Side-chain recognition between a minibinder and a Bacillales N-acetyltransferase domain

The starting design is an 88-residue helical minibinder that sits against a helix and the adjoining loop of its target, an N-acetyltransferase domain-containing protein from Bacillales.

Target sequence: MKDIDSKMIDQSIQHLLSYAMSSNAVIQEYDKYIYLSNRKLYAFLSENMTIGCIGIEIFETSNCIIKHLAVLPTQREMNVATKMIDFITEKHSLTQISAETDGEAVGFYEKYGFEITSLGEKYPGVERFLCIYKTISNS

Starting binder sequence: SMSPLERAAEAVIKLINSRPYPEEEVAALLSLFIFIDQQIAKGPEETDFEEAISRVRRVRREFPDVDPAALQAILELVEEGQAEAPSQ

Here is the predicted structure of the unmutated complex.
Amino acid sequence: MKDIDSKMIDQSIQHLLSYAMSSNAVIQEYDKYIYLSNRKLYAFLSENMTIGCIGIEIFETSNCIIKHLAVLPTQREMNVATKMIDFITEKHSLTQISAETDGEAVGFYEKYGFEITSLGEKYPGVERFLCIYKTISNS
Amino acid sequence: SMSPLERAAEAVIKLINSRPYPEEEVAALLSLFIFIDQQIAKGPEETDFEEAISRVRRVRREFPDVDPAALQAILELVEEGQAEAPSQ
């Protein structure tokens, strides 16, 4: 996993982020990861290729919102998304992780162990879900 | 040494990160920073100081609860940059 901190967006990162948002929003969202101190963007590399990325917002030291999570379609069977969430959890000593997602992605979060709550349909056919994961604290 | 516009850009970033502003305010402040940073890259002869001043004033007008003293200081730095630019 690589911390992405370059002022100029790499084409591989731009491509990955376009899976998680509209293409015309990518540069503005990338700039938030670079210039906001509570935002972090990480890349997953395999054989010197960038195949996934995870963008997060950290608040209250140990709470995190996953803002963007993307894996190349050809690489989705390699548990890349699971590995990225495991990485940020350990790196930031997270106690809670949340995400808001759609019906296509919610199954991944549920399988990982997130607790799922429907937020209802904001528009016809557009259901959103709140996903919350509380990490296990050892004492 | 840092130019007045470079100091203005730094001040905007410091302002953005001074507290957890709402998303609309973050977007406005970041847009202001990106514009100023683009002007720095152009150099003083191609810098649109009038637009930079206008954008600072717009943020101040549209978001009156964003630190007015910080925005005033940023405005003064942009105006200082305008005054130091080469005359034509």

From the binder's first helix, Ile13 rests on target Tyr35 and Ile16 on target Leu36, while Asn17 hydrogen-bonds to target Ser37 and the backbone of target Tyr35 and Ser37. From the second, Glu23 pairs with target Lys32 and Arg39, Val26 meets target Leu36, and Leu30, Phe33 and Ile34 gather around target Tyr35. Leu30 also touches target Asp31 and Lys32.

All structures and outcomes here are computed predictions, untested by experiment. Each mutant is made from the best design so far, the incumbent, and residues belong to the binder unless marked as the target's.

1. V26L+A27S+F33A alters the second helix, where Val26 touches target Leu36, Phe33 touches target Tyr35, and Ala27 has no lasting contact. The mutant is predicted to bind far more strongly than the starting design and becomes the incumbent. Leu26 and Ala33 keep the same partners, and Ser27 stays free. Asp37 now reaches target Lys7 and hydrogen-bonds to target Tyr35, and Ile34 gains target Asp31, while Glu23 loses target Arg39 and Leu30 loses target Lys32. A longer side chain at 26 and less bulk at 33 may reseat the helix, but their contributions cannot be separated.

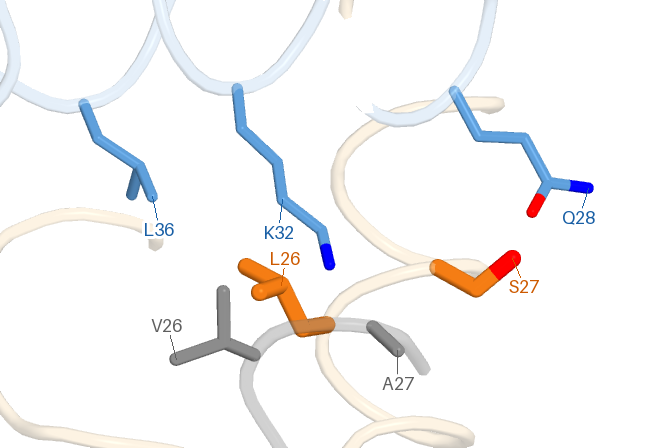
V26L and A27S beside target Gln28, Lys32 and Leu36, with old side chains gray, new ones orange and target residues blue. Only one of the repeated predictions is pictured each time, with dashes for its possible hydrogen bonds; a bond that most other predictions lack is treated as absent in the text.

2. L26Q+I34M+D37H replaces the leucine on target Leu36, the isoleucine on target Asp31 and Tyr35, and the aspartate that forms a salt bridge with target Lys7 and a hydrogen bond with target Tyr35. The combination is computed to be strongly affinity-reducing. No reliable binding mode emerges, perhaps because a nonpolar contact and a charge pair are disturbed together.

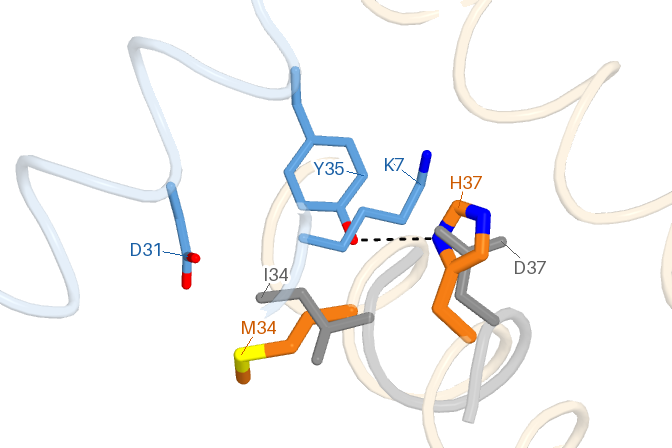
D37H and I34M with target Lys7, Asp31 and Tyr35.

3. N17L exchanges the first-helix amide that hydrogen-bonds to target Tyr35 and Ser37 for a hydrocarbon of similar size. Predicted binding suffers greatly, and the binder cannot be placed with confidence. Leucine's side chain cannot form hydrogen bonds, which suggests that this stretch of target backbone needs a polar partner.

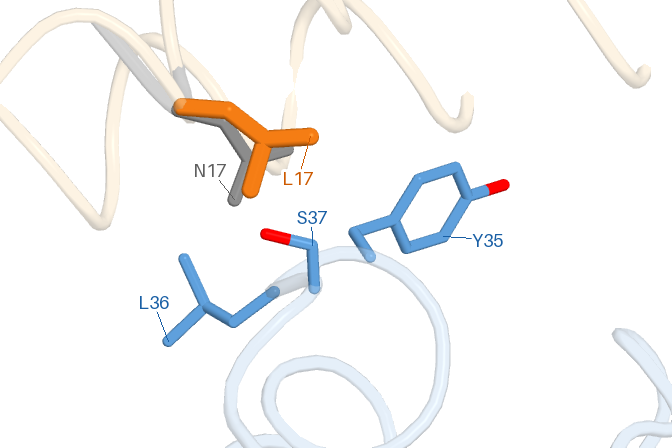
N17L laid onto the incumbent's pose, with target Tyr35, Leu36 and Ser37.

4. I16Y+L30Q+D37A spans both contact helices. Ile16 grazes target Tyr35 and Leu36, Leu30 lies against target Tyr35, and Asp37 links target Lys7 and Tyr35. The mutant is expected to bind far less strongly than the incumbent. Its position is uncertain, and added bulk at 16, polarity at 30 or the missing carboxylate could each contribute.

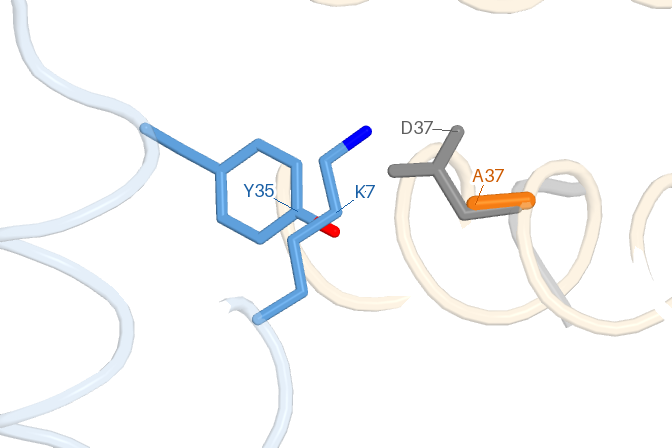
D37A laid onto the incumbent's pose, with target Lys7 and Tyr35.

5. L26S+I34F+D37L shortens the side chain on target Leu36, puts a ring where Ile34 meets target Asp31 and Tyr35, and makes the partner of target Lys7 nonpolar. The set is modelled as sharply affinity-reducing. No dependable complex results, plausibly because serine covers little surface and leucine cannot replace the polar bonds of Asp37.

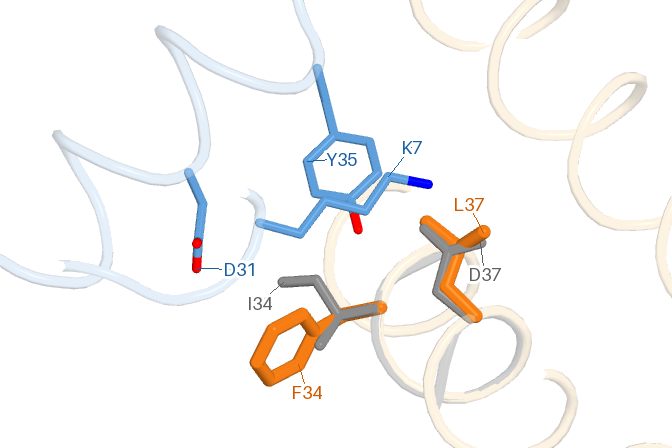
I34F and D37L overlaid on the incumbent's pose, near target Lys7, Asp31 and Tyr35.

6. E79R reverses a charge on the fourth helix, where Glu79 has no lasting contact with the target. Predicted binding is essentially unaffected, and the substitution is not kept. Arg79 likewise finds no partner, as expected of a position outside the interface.

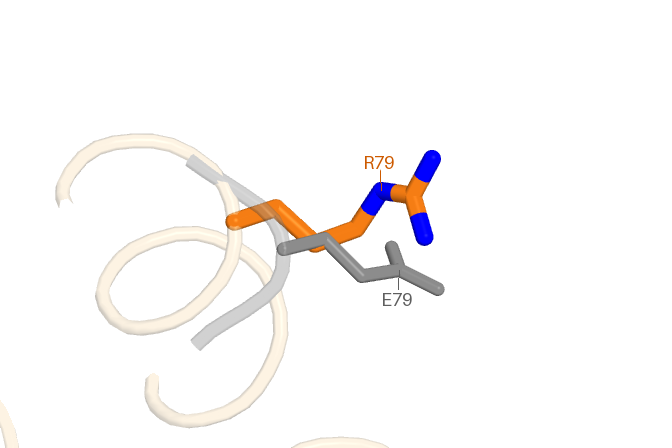
E79R, with no target residue close enough to be drawn.

7. E23D+L30Y shortens the acid paired with target Lys32 and enlarges the residue lying on target Tyr35. The mutant is predicted to bind much more weakly than the incumbent. Its contacts cannot be assigned with confidence. Aspartate may fall short of the lysine, or tyrosine may crowd a space that suits leucine.

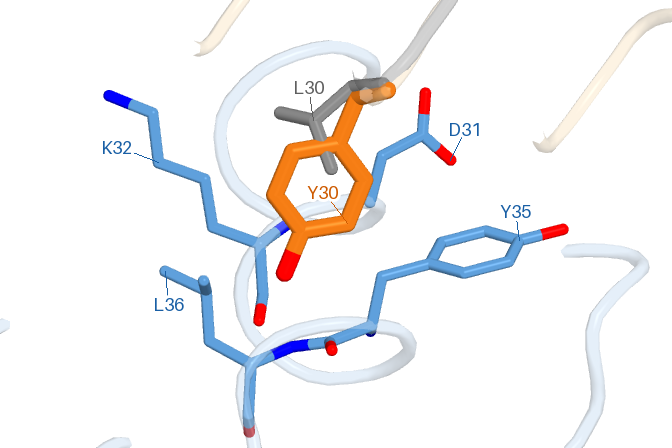
L30Y laid onto the incumbent's pose, among target Asp31, Lys32, Tyr35 and Leu36.

8. L26M+L30F swaps the leucines on target Leu36 and Tyr35 for other hydrophobic residues. The pair is computed to be strongly affinity-reducing, and no convincing bound arrangement appears. Since both positions stay nonpolar, shape probably matters at one or both.

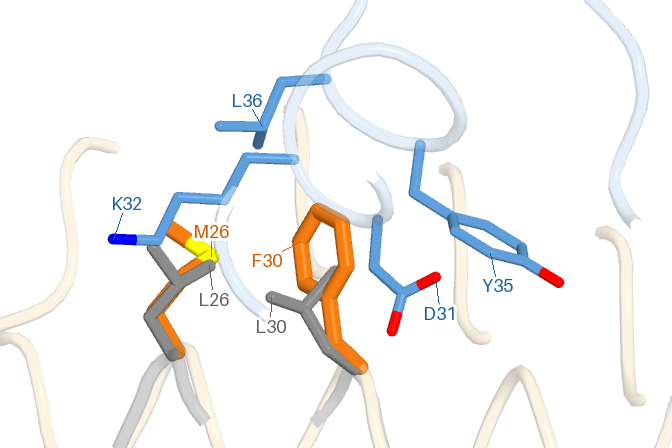
L30F and L26M overlaid on the incumbent's pose, with target Asp31, Lys32, Tyr35 and Leu36.

9. I16V+N17D+L26E trims a residue that brushes target Tyr35 and Leu36, and puts acids in place of Asn17, bonded to the target backbone, and Leu26, set against target Leu36. Modelled binding suffers severely, leaving no trustworthy geometry. Aspartate lacks the amide's hydrogen-bond donor and a charge is costly to bury against leucine, so either could be responsible.

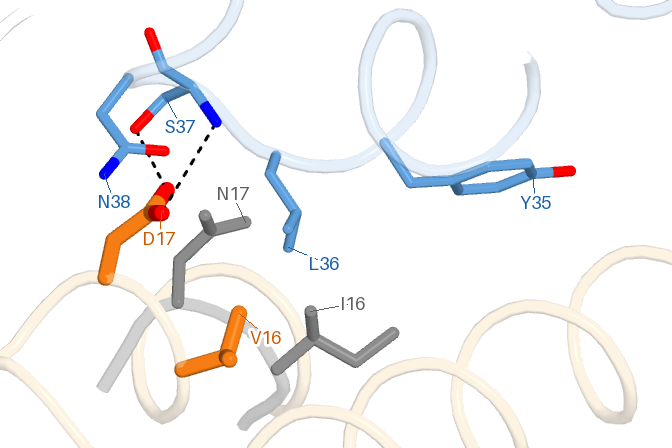
N17D and I16V with target Tyr35, Leu36, Ser37 and Asn38.

10. I34N places a small amide where isoleucine contacts target Asp31 and Tyr35. The mutant is expected to bind about as strongly as the incumbent, which is retained. Asn34 only grazes target Lys7, Asp31 and Tyr35, while Asp37 settles against that tyrosine. Hydrophobic packing from position 34 therefore seems dispensable.

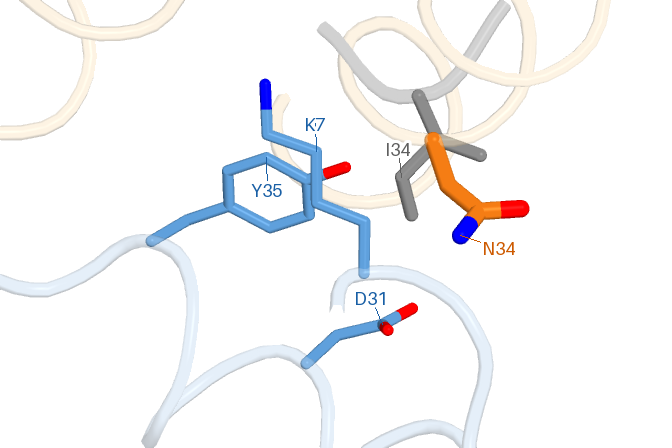
I34N beside target Lys7, Asp31 and Tyr35.

11. N17L+L26N+I34N changes the amide bonded to target Tyr35 and Ser37, the leucine on target Leu36, and the isoleucine on target Asp31 and Tyr35. The prediction marks it as heavily affinity-reducing, with no clear placement. N17L alone has a similar effect and I34N alone very little, so Leu17 may suffice to explain the result. The effect of Asn26 remains unknown.

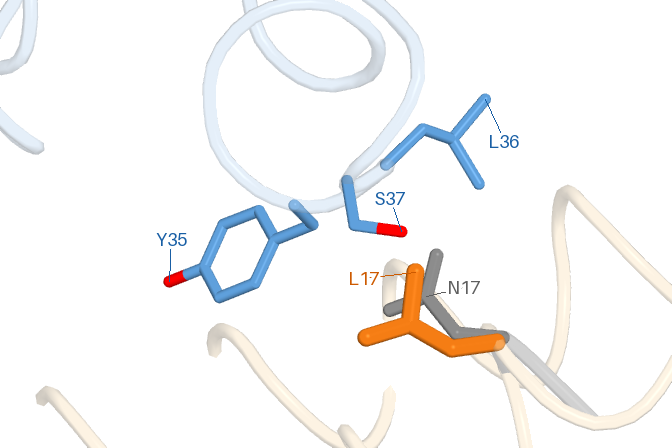
N17L from this mutant laid onto the incumbent's pose, with target Tyr35, Leu36 and Ser37.

12. N17E+L26V puts a longer, charged residue where Asn17 bonds to target Tyr35 and Ser37, and shortens the leucine on target Leu36. Predicted binding suffers. Glu17 still bonds to target Ser37 but not to the backbone of target Tyr35, and Val26 merely brushes target Lys32. Ser27 gains a hydrogen bond to target Gln28 and Leu30 meets target Asp31 and Lys32, while Ala33 leaves target Tyr35 and Asp37 no longer lies against target Lys7. The binder appears to shift into a poorer fit.

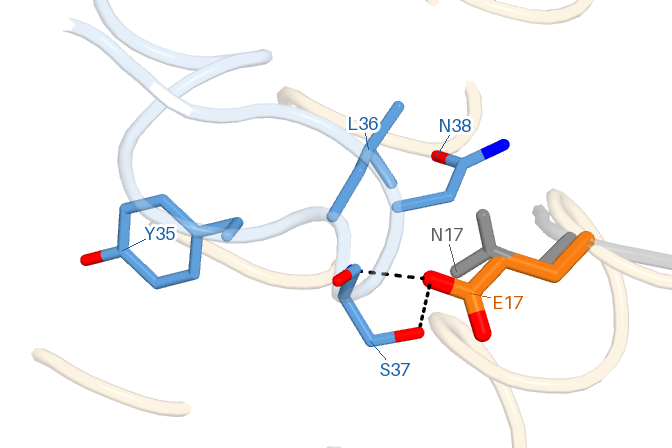
N17E with target Tyr35, Leu36, Ser37 and Asn38, the incumbent laid onto the mutant's pose.

13. I13N introduces an amide on the first helix, where isoleucine rests on target Tyr35. The mutant is predicted to bind more strongly than the incumbent and replaces it. Asn13 only skims the tyrosine and nothing is gained elsewhere, so the contacts do not explain the improvement.

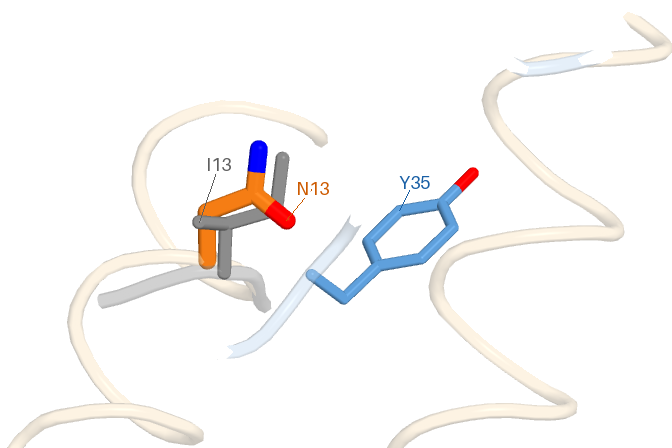
I13N beside target Tyr35.

14. L26V+D37G shortens the leucine on target Leu36 and removes the side chain linking target Lys7 and Tyr35. The pair is modelled as strongly affinity-reducing. Val26 still meets target Leu36, but Gly37 holds nothing. New contacts from Ser27 to target Gln28 and from Leu30 to target Asp31 apparently fail to compensate. Losing the polar bonds of Asp37 is a likely cause, though valine may share in it.

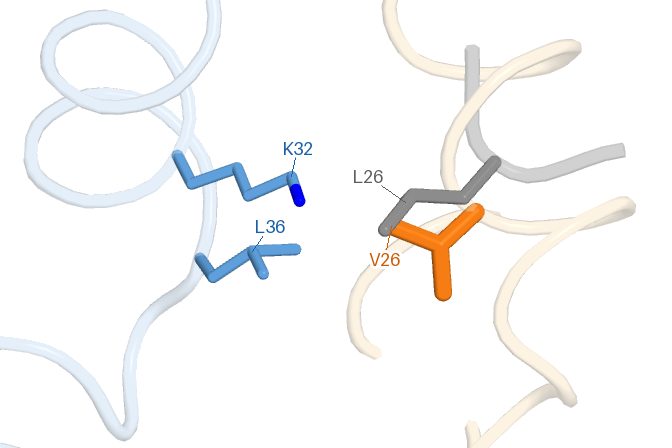
L26V with target Lys32 and Leu36.

15. N17F sets an aromatic ring in place of the amide bonded to target Tyr35 and Ser37. Computed binding suffers greatly, and no credible complex is found. As with leucine, the probable difficulty is a side chain unable to hydrogen-bond to the target backbone.

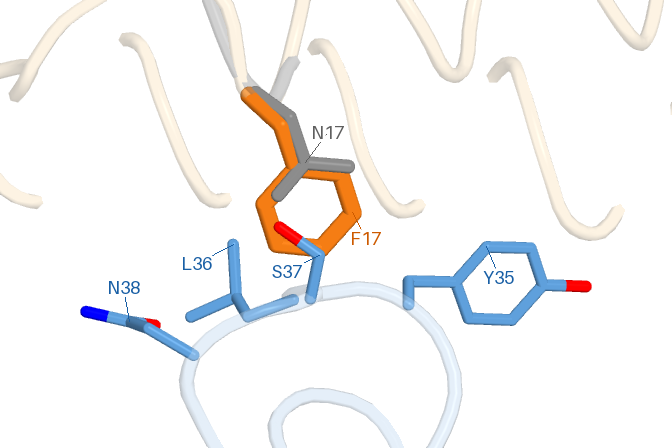
N17F laid onto the incumbent's pose, with target Tyr35, Leu36, Ser37 and Asn38.

16. I34R+V56L replaces the isoleucine on target Asp31 and Tyr35, along with a third-helix valine that has no lasting target contact. The mutant is expected to bind more strongly than the incumbent, and both substitutions are carried forward. Arg34 forms a salt bridge with target Asp31, lies along it and target Ile27, and hydrogen-bonds to the backbone of target Lys7. Leu30 also meets target Asp31, and Glu23 bonds to target Gln28, though it nears the like charge of target Glu29. Arginine's reach and charge offer a plausible explanation, but Leu56, while still off the interface, is not tested separately.

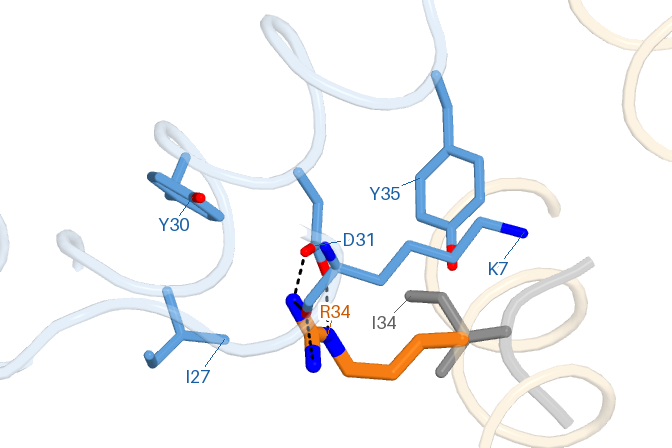
I34R among target Lys7, Ile27, Tyr30, Asp31 and Tyr35.

17. L30W+R34V enlarges the leucine lying on target Asp31, Lys32 and Tyr35 and exchanges the arginine paired with target Asp31 for a short hydrocarbon. Predicted binding suffers severely, and the placement becomes unreliable. Tryptophan may crowd the site, and valine cannot sustain the salt bridge.

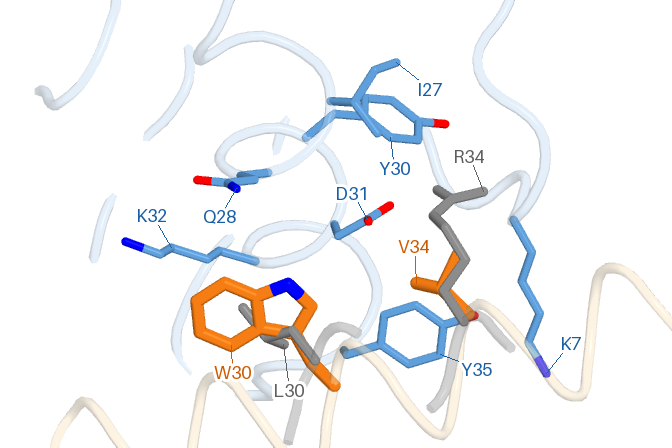
L30W and R34V with target Lys7, Ile27, Gln28, Tyr30, Asp31, Lys32 and Tyr35.

The best design overall is mutant 16, which carries I13N+V26L+A27S+F33A+I34R+V56L. Its interface is modelled with confidence, and it is predicted to bind far more strongly than the starting design.

Final binder sequence: SMSPLERAAEAVNKLINSRPYPEEELSALLSLARFIDQQIAKGPEETDFEEAISRLRRVRREFPDVDPAALQAILELVEEGQAEAPSQ

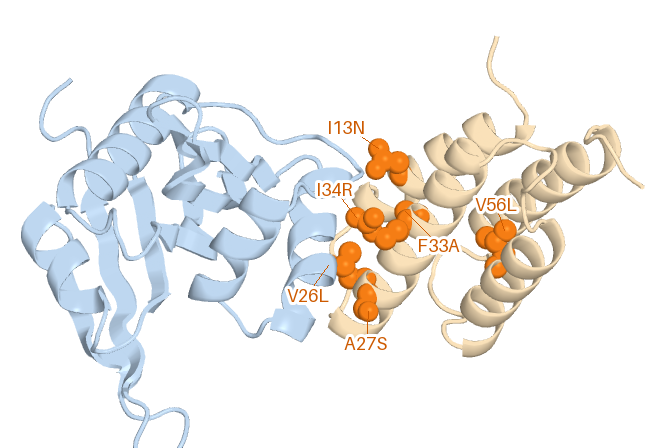
The whole final complex, with the target pale blue, the binder pale orange, and side chains that differ from the start as orange spheres.

The predictions favor a compact nonpolar center flanked by polar anchors. Leu26 covers target Leu36, while Leu30 and a small Ala33 meet target Tyr35. On one side, Asn17 offers an amide to target Ser37 and the neighboring backbone. On the other, Asp37 engages target Lys7 and Tyr35, and position 34, which tolerates asparagine, reaches target Asp31 with a long, positive arginine. Glu23 pairs with target Lys32 and joins Ser27 in bonding to target Gln28. Asparagine is preferred to isoleucine at 13, for no evident reason.

The predictions most clearly disfavor a hydrophobic residue at 17. They also weigh against acids at 17, aromatic rings or glutamine at 30, short or polar residues at 26, and removal of the carboxylate at 37, although these lessons rest on combined substitutions.